# Reading a minibinder interface: an HsdR N-terminal domain protein

The target is a type I restriction enzyme HsdR N-terminal domain-containing protein from a Bacteroidales bacterium; the sequence shown may be one domain of it.

Target sequence: MNNFPALNFPTFDFSLEQHQQQWYIFDIIRKKKILLTPEEWVRQHLIRFLIDYLNYPISLIQVEYGINIKQKQFRIDVAAFSRLSMPLLLCECKAPTIKLSPKTIGQAAMYNLHQQAPYLLITNGLTHYCSHYDGQQWHTLKEIPDFEKIGID

The binder is a 63-residue minibinder.

Starting design: MKEESWKLKYKGKELDVGDVINFMLKLLGADKYKDDPEKFDEKVDNLDLDIFHKLFIKEVKKR

The predicted pose of the binder on its target:
Amino acid sequence: MNNFPALNFPTFDFSLEQHQQQWYIFDIIRKKKILLTPEEWVRQHLIRFLIDYLNYPISLIQVEYGINIKQKQFRIDVAAFSRLSMPLLLCECKAPTIKLSPKTIGQAAMYNLHQQAPYLLITNGLTHYCSHYDGQQWHTLKEIPDFEKIGID
Amino acid sequence: MKEESWKLKYKGKELDVGDVINFMLKLLGADKYKDDPEKFDEKVDNLDLDIFHKLFIKEVKKR
């Protein structure tokens, strides 16, 4: 079974290590080895893509970003922030075997209502959906935006 | 990246992702669940996608 397939992302030089027949991947944001799952495979590719191809500053990316809603803790898979430290792009990552659906998209959008980031990305590593909130409505994007275009003040 | 990887399809029909988000949030009353997103997730899980799709197409035609 191929749990770590080629994705619809560029390839990257990951630091992989095997311990007791489980693979671990070095996360350059959290600066530690993380258990490599199919979802983590997607997340790590997204992180490297944002940095290497889309110019997102590594210091403005958070992984497993914690939020509190009415005394409950929730986590956002990947969050990128503007240079003013405002939420900019929220990302939800799924394993490549998970088909993205209207339900997946609606659930991801719900957490964004709380954070008010203007951009939302949902990906399983093979398909990617990116949207922009203009203050009234969500609009489809056909690309993940480059930080130089959206990350300013 | 392949261009087709940016298209949301349901039962062979291409859906606009922004329209899906806007309609889903409106249909299920997302504002009522702002402080309890797990309840919203439950409403989404219980949503019949065929019914959603039928209502969605009808809404898009109204524009």

The site on the target includes a helix around Pro102 to His114, strands carrying His128, Tyr129, Trp138 and Thr140, and a charged patch at Lys70 and Lys72. All structures and outcomes here are computed, not measured. Each round makes one or more swaps in the working design, the best so far, and is judged against it.

## Round 1

Do W6F and L8F together raise affinity?

Result: Yes, predicted affinity improves, and both swaps enter the working design. The binder's Phe6 rests against target His128, Lys142, Glu143 and Ile144, as the tryptophan did. Its Phe8 inherits the leucine's partners, target Ser101, Pro102, Ile105 and Tyr129. Phenyl rings may fit these surfaces more closely, but the contacts reveal little, and neither swap can be credited alone.

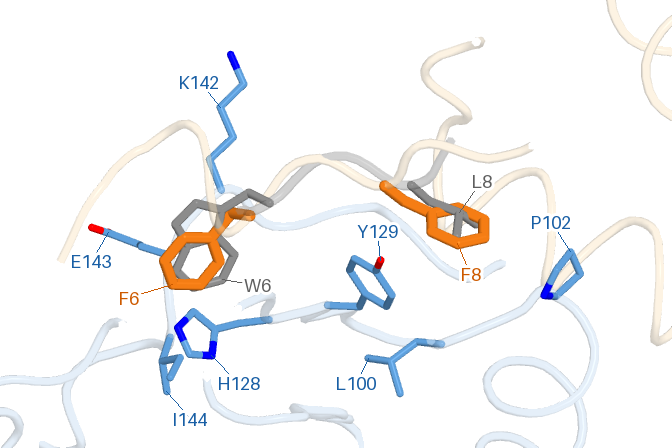
W6F and L8F near target Pro102, His128, Tyr129 and Ile144, with old side chains gray, new ones orange and target residues blue. These views use one predicted model apiece and draw its polar contacts as dashes; the description keeps to bonds found in a majority of the models.

## Round 2

Do Y10F, L25Y and H53F leave binding unchanged?

Result: No, predicted binding goes up, and all three are kept. The binder's Leu25 only grazed the target, whereas Tyr25 lies along target Gly106, Ala109, Met110 and Leu113 and hydrogen-bonds to the backbone of Gly106 and Met110. A ring with a hydroxyl suits this mostly nonpolar helix face, making it a plausible, though unisolated, source of the gain. Binder position 10 still touches target Pro102, and position 53 has no lasting contact.

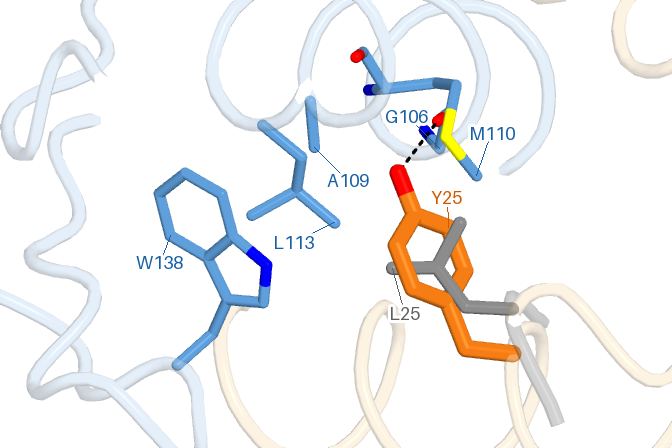
L25Y with target Gly106, Ala109, Met110, Leu113 and Trp138.

## Round 3

What do F10Y and M24I do to binding?

Result: They are predicted to impair it, and both are dropped. Binder Tyr10 still touches target Pro102, but Ile24 barely reaches that proline, which Met24 lay against. The shorter, branched side chain may lack the reach, although the restored hydroxyl at position 10 could also contribute.

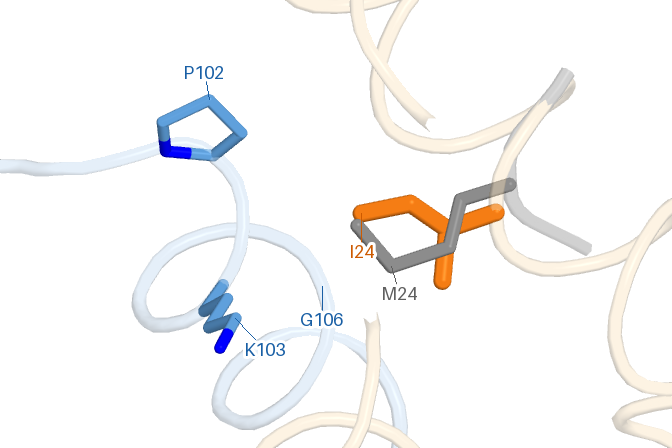
M24I with target Pro102, Lys103 and Gly106.

## Round 4

Would I21V hurt how the binder sticks to the target?

Result: Yes, it is predicted to hurt, so Ile21 stays. In the binder's first helix, this isoleucine touches target Ile105, Ala109 and Trp138. Valine, one carbon smaller, loses Ala109, which suggests that it underfills this hydrophobic hollow.

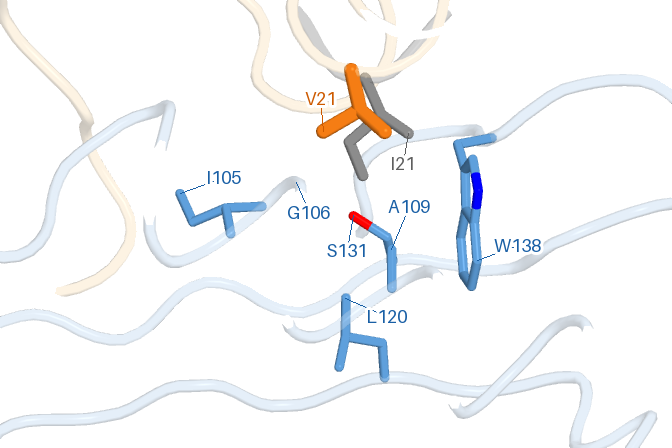
I21V with target Ile105, Ala109 and Trp138.

## Round 5

Would S5E, F8L and K34T weaken the binder's grip?

Result: No, predicted binding holds about steady, and none is adopted. Binder Glu5 keeps the backbone pairing with target His128 and adds a hydrogen bond to Asn8. Binder Thr34 settles against target Leu113 and His114, while Leu8 gives up target Ser101 and Pro102. These gains and losses may cancel.

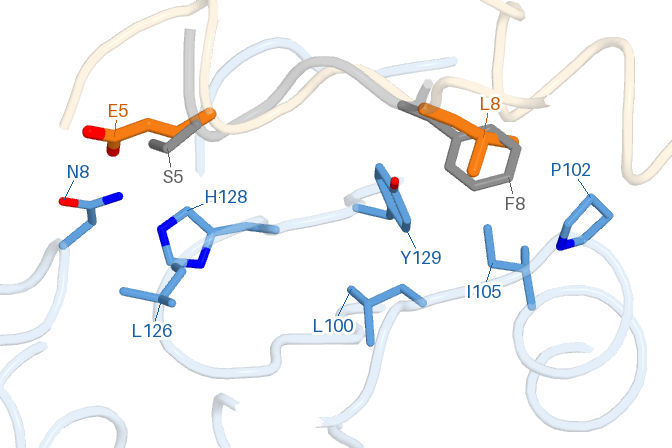
F8L and S5E with target Asn8, Pro102, Ile105, His128 and Tyr129.

## Round 6

How do S5A and D41E affect complex formation?

Result: It is predicted to be essentially unaffected, and the working design stands. Binder Ala5 retains the pairing with target His128, a backbone bond that needs no serine hydroxyl. In the binder's second helix, Glu41 reproduces the aspartate's hydrogen bonds to target Gln107 and Tyr111, so there seems to be room for a longer acid.

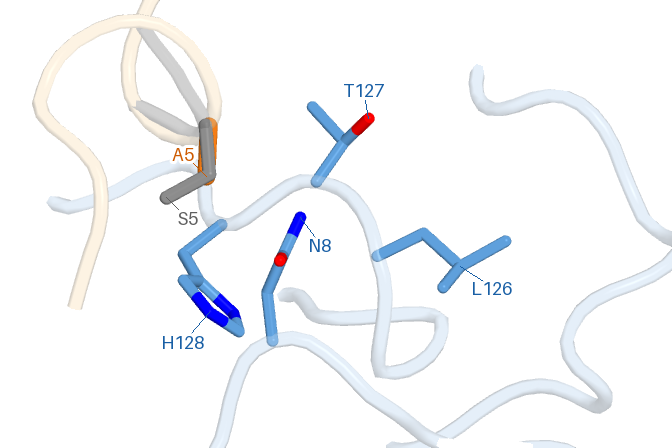
S5A with target Asn8, Leu126, Thr127 and His128.

## Round 7

Is D36P a gain-of-affinity swap?

Result: No, predicted affinity falls sharply, and the swap is rejected. The binder's Asp36 forms a salt bridge with target Lys70; proline makes no lasting contact. The whole binder shifts, and its Tyr25 loses hold of target Gly106. That salt bridge also vanishes in round 5 with no net penalty, so a rigid proline just before the second helix probably does additional harm through the backbone.

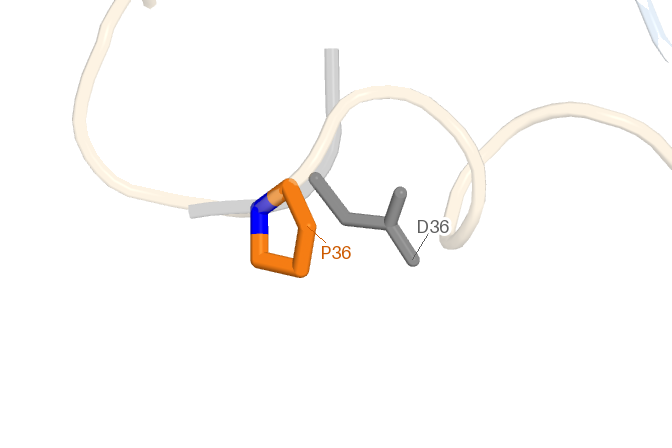
D36P, with the old binder laid onto the new pose and no target residue close enough to draw.

## Round 8

Do F6Q, F8Y and V17W leave binding unchanged?

Result: No, predicted binding goes down, and all three are discarded. Binder Gln6 hydrogen-bonds to the backbone of target His128 but abandons Lys142, Glu143 and Ile144. Binder Tyr8 keeps only target Pro102, while Trp17 spreads over the surface that Phe8 covered and loses the valine's backbone bond to target Thr140. Crowding may displace the binder's N-terminal loop, though no single swap can be blamed.

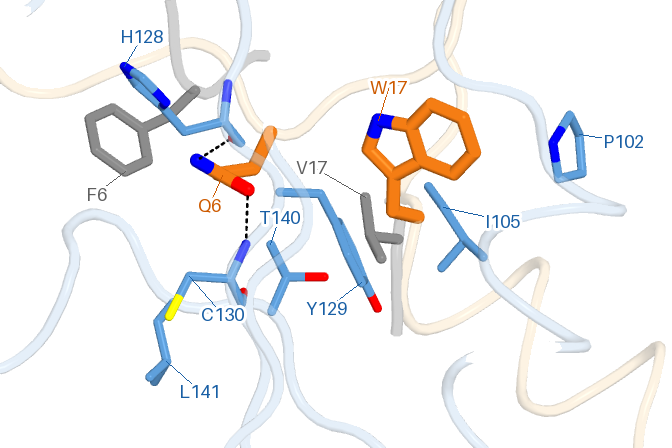
V17W and F6Q with target Pro102, Ile105, His128, Tyr129 and Thr140.

## Round 9

What does F10I do to binding?

Result: It is predicted to impair binding, so Phe10 remains. Either side chain in this binder loop touches target Pro102, and the contacts alone do not settle the matter. A flat aromatic face may cover the proline ring better than a branched aliphatic group.

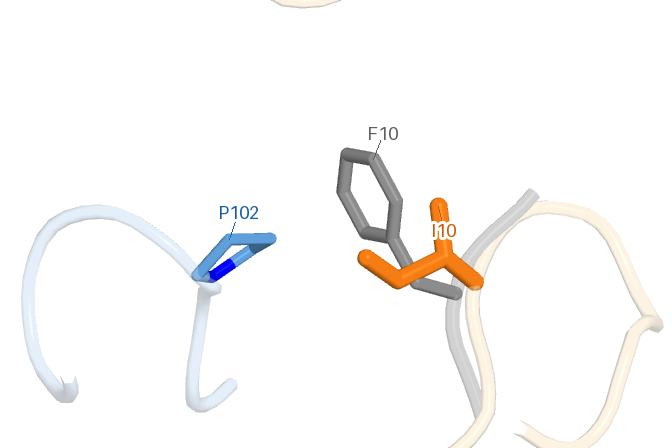
F10I beside target Pro102.

## Round 10

Would L47D hurt how the binder sticks to the target?

Result: Yes, it is predicted to hurt badly, and Leu47 is retained. This binder loop residue hydrogen-bonds through its backbone to target Lys103. An acid near a lysine might look attractive, yet Asp47 has no lasting target contact and the binder moves. The leucine's side chain may help hold the loop in shape.

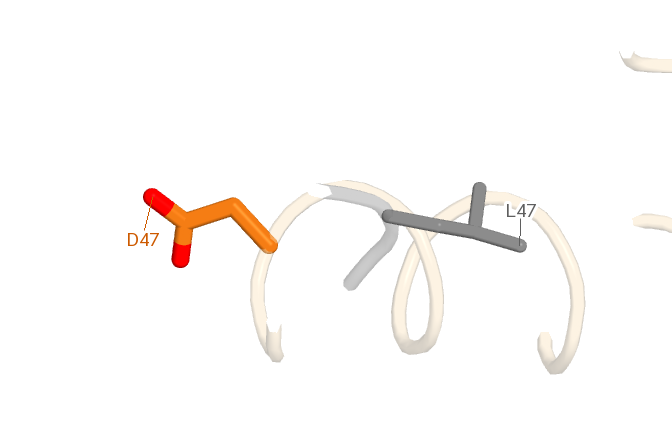
L47D, with the old binder laid onto the new pose and no target residue near enough to show.

## Round 11

Would F6D and I21L weaken the binder's grip?

Result: Yes, the predicted grip weakens, and neither is kept. Binder Asp6 leaves the patch between target His128 and Ile144 and touches only Thr140. Binder Leu21, like valine earlier, misses target Ala109 despite being the same size as isoleucine. Branching may therefore matter as well as bulk, although the two swaps are not separated.

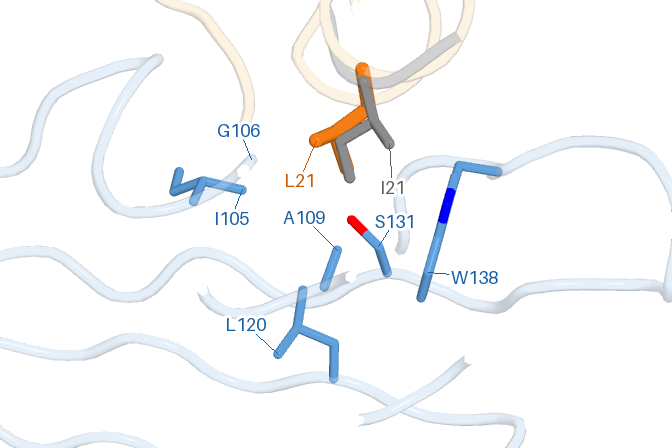
I21L with target Ile105, Ala109 and Trp138.

## Round 12

How do E3D and G18Y affect complex formation?

Result: It is predicted to be strongly disfavoured, and both are dropped. Binder Gly18 makes a backbone hydrogen bond to target Thr140. Tyr18 trades this for contacts with target Ile105, Tyr129, Ser131, Trp138 and Thr140. Binder Asp3 also gains partners, including target His128 and Lys142, but the binder's Ser5 and Phe6 lose His128. The ring may wedge apart a close approach, though the blame cannot be divided.

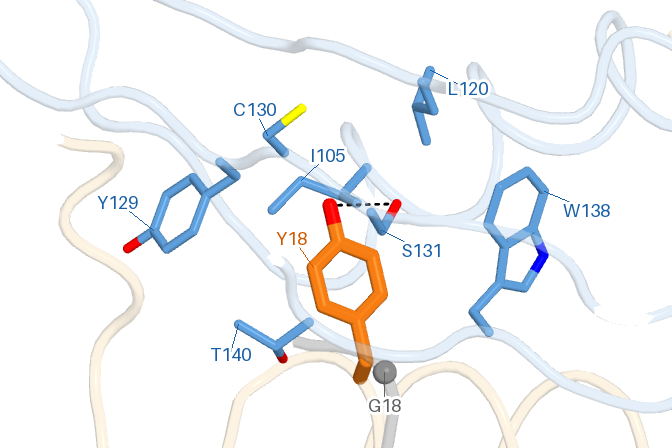
G18Y with target Ile105, Tyr129, Ser131, Trp138 and Thr140.

## Round 13

Do F10L and D16E together raise affinity?

Result: No, predicted affinity drops, and the working design is unchanged. Binder Glu16 preserves the aspartate's hydrogen bond to target Thr140, while Leu10 only brushes target Pro102. Given round 9, losing the ring is the likelier cause.

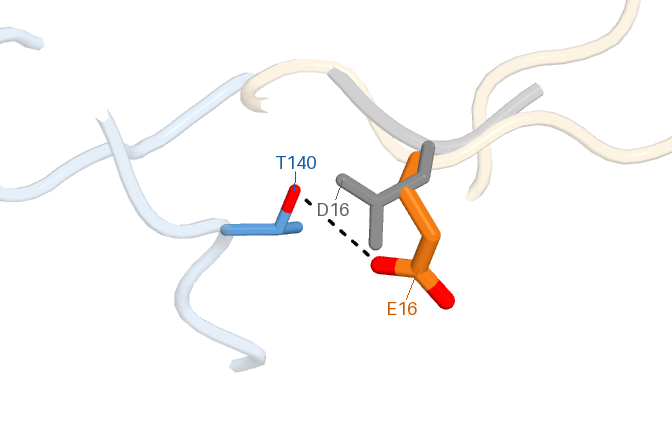
D16E beside target Thr140.

## Round 14

Does D41S leave binding unchanged?

Result: Yes, predicted binding is about the same, so Asp41 stays. Binder Ser41 loses target Tyr111 but keeps its packing and backbone hydrogen bond with Gln107. Neither the negative charge nor the bond to the tyrosine appears to add much.

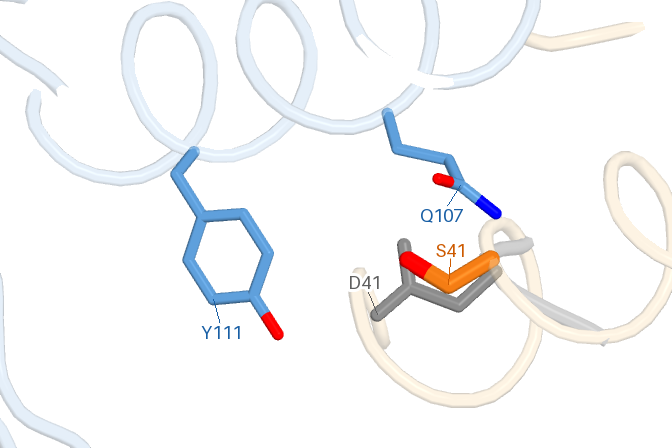
D41S with target Gln107 and Tyr111.

## Round 15

What do F10M and Y33I do to binding?

Result: They are predicted to impair it severely, and neither is adopted. Binder Met10 still reaches target Pro102, and Ile33 loses only the tyrosine's glancing touch on target Met110. However, binder Tyr25 also loses its packing against target Gly106 and Met110. Tyr33 may support that part of the binder, but its effect cannot be separated from the change at position 10.

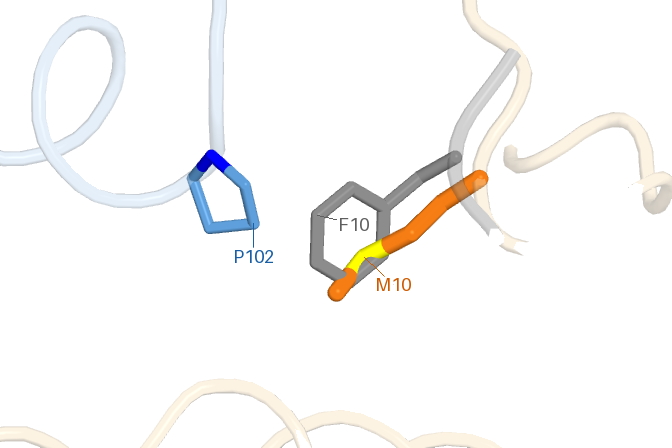
F10M beside target Pro102.

## Round 16

Would V17G hurt how the binder sticks to the target?

Result: No, it is predicted to help, and Gly17 joins the working design. The binder's Val17 lay against target Ile105 and Tyr129 and made a backbone hydrogen bond to Thr140. Glycine sheds the packing but bonds through its backbone to both Tyr129 and Thr140. Binder Val20 now reaches target Ile105, and binder Ile21 reaches target Tyr129. Removing the side chain seems to let the first helix sit closer, consistent with tryptophan appearing in a weaker design in round 8.

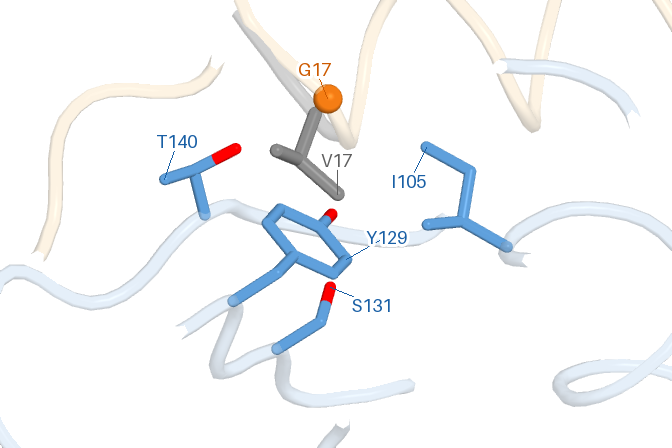
V17G with target Ile105, Tyr129, Ser131 and Thr140.

## Round 17

Would F40H weaken the binder's grip?

Result: Yes, the predicted grip is far weaker, and Phe40 is kept. From the binder's second helix, the phenylalanine rests on target Met110. With histidine, the binder cannot be placed reliably, so there are no new contacts to interpret. A smaller, polar ring may suit the methionine poorly or unsettle the binder's own core.

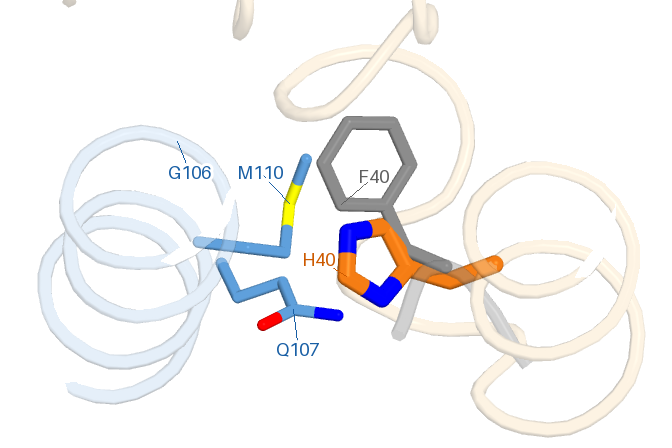
F40H, with the variant laid onto the earlier design's pose near target Gly106, Gln107 and Met110.

## The final design

The best design comes from round 16 and carries W6F, L8F, Y10F, V17G, L25Y and H53F. It is predicted to bind far better than the starting design, with a confidently modelled interface.

Final sequence: MKEESFKFKFKGKELDGGDVINFMYKLLGADKYKDDPEKFDEKVDNLDLDIFFKLFIKEVKKR

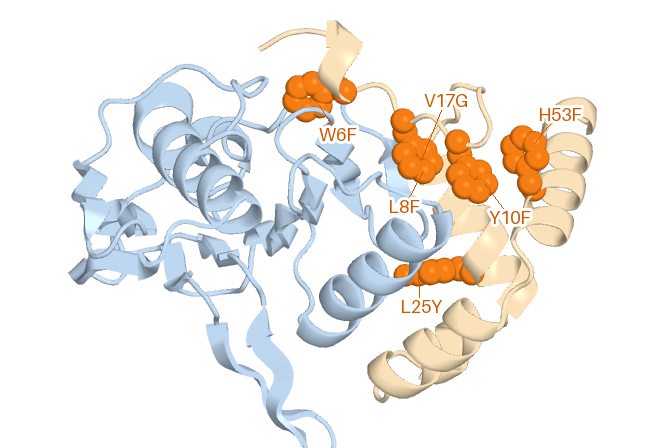
The whole final complex, with the target pale blue, the binder pale orange and side chains that differ from the start as orange spheres.

## What this target wants

The predictions favour hydrophobic cover along the target's helix: binder Phe8, Phe10 and Met24 around target Pro102, binder Ile21 between target Ile105, Ala109 and Trp138, and binder Tyr25 and Phe40 at target Met110. They also favour phenylalanine at binder position 6, against target His128 and Ile144. Of these, positions 10, 21 and 40 have support from single swaps; the others rest on combinations.

Beside target Tyr129 and Thr140, the predictions favour glycine at binder positions 17 and 18, apparently to allow close backbone hydrogen bonding. Binder Asp36 and Glu38 complement target Lys70 and Lys72, while binder positions 5 and 41 tolerate the alternatives tried.

The predictions argue against bulk at binder positions 17 and 18, aliphatic replacements for Phe10, valine at 21, proline at 36, histidine at 40 and aspartate at 47. Combinations that put a polar residue at 6 or replace Tyr33 also fare worse, so even a residue that hardly touches the target deserves caution.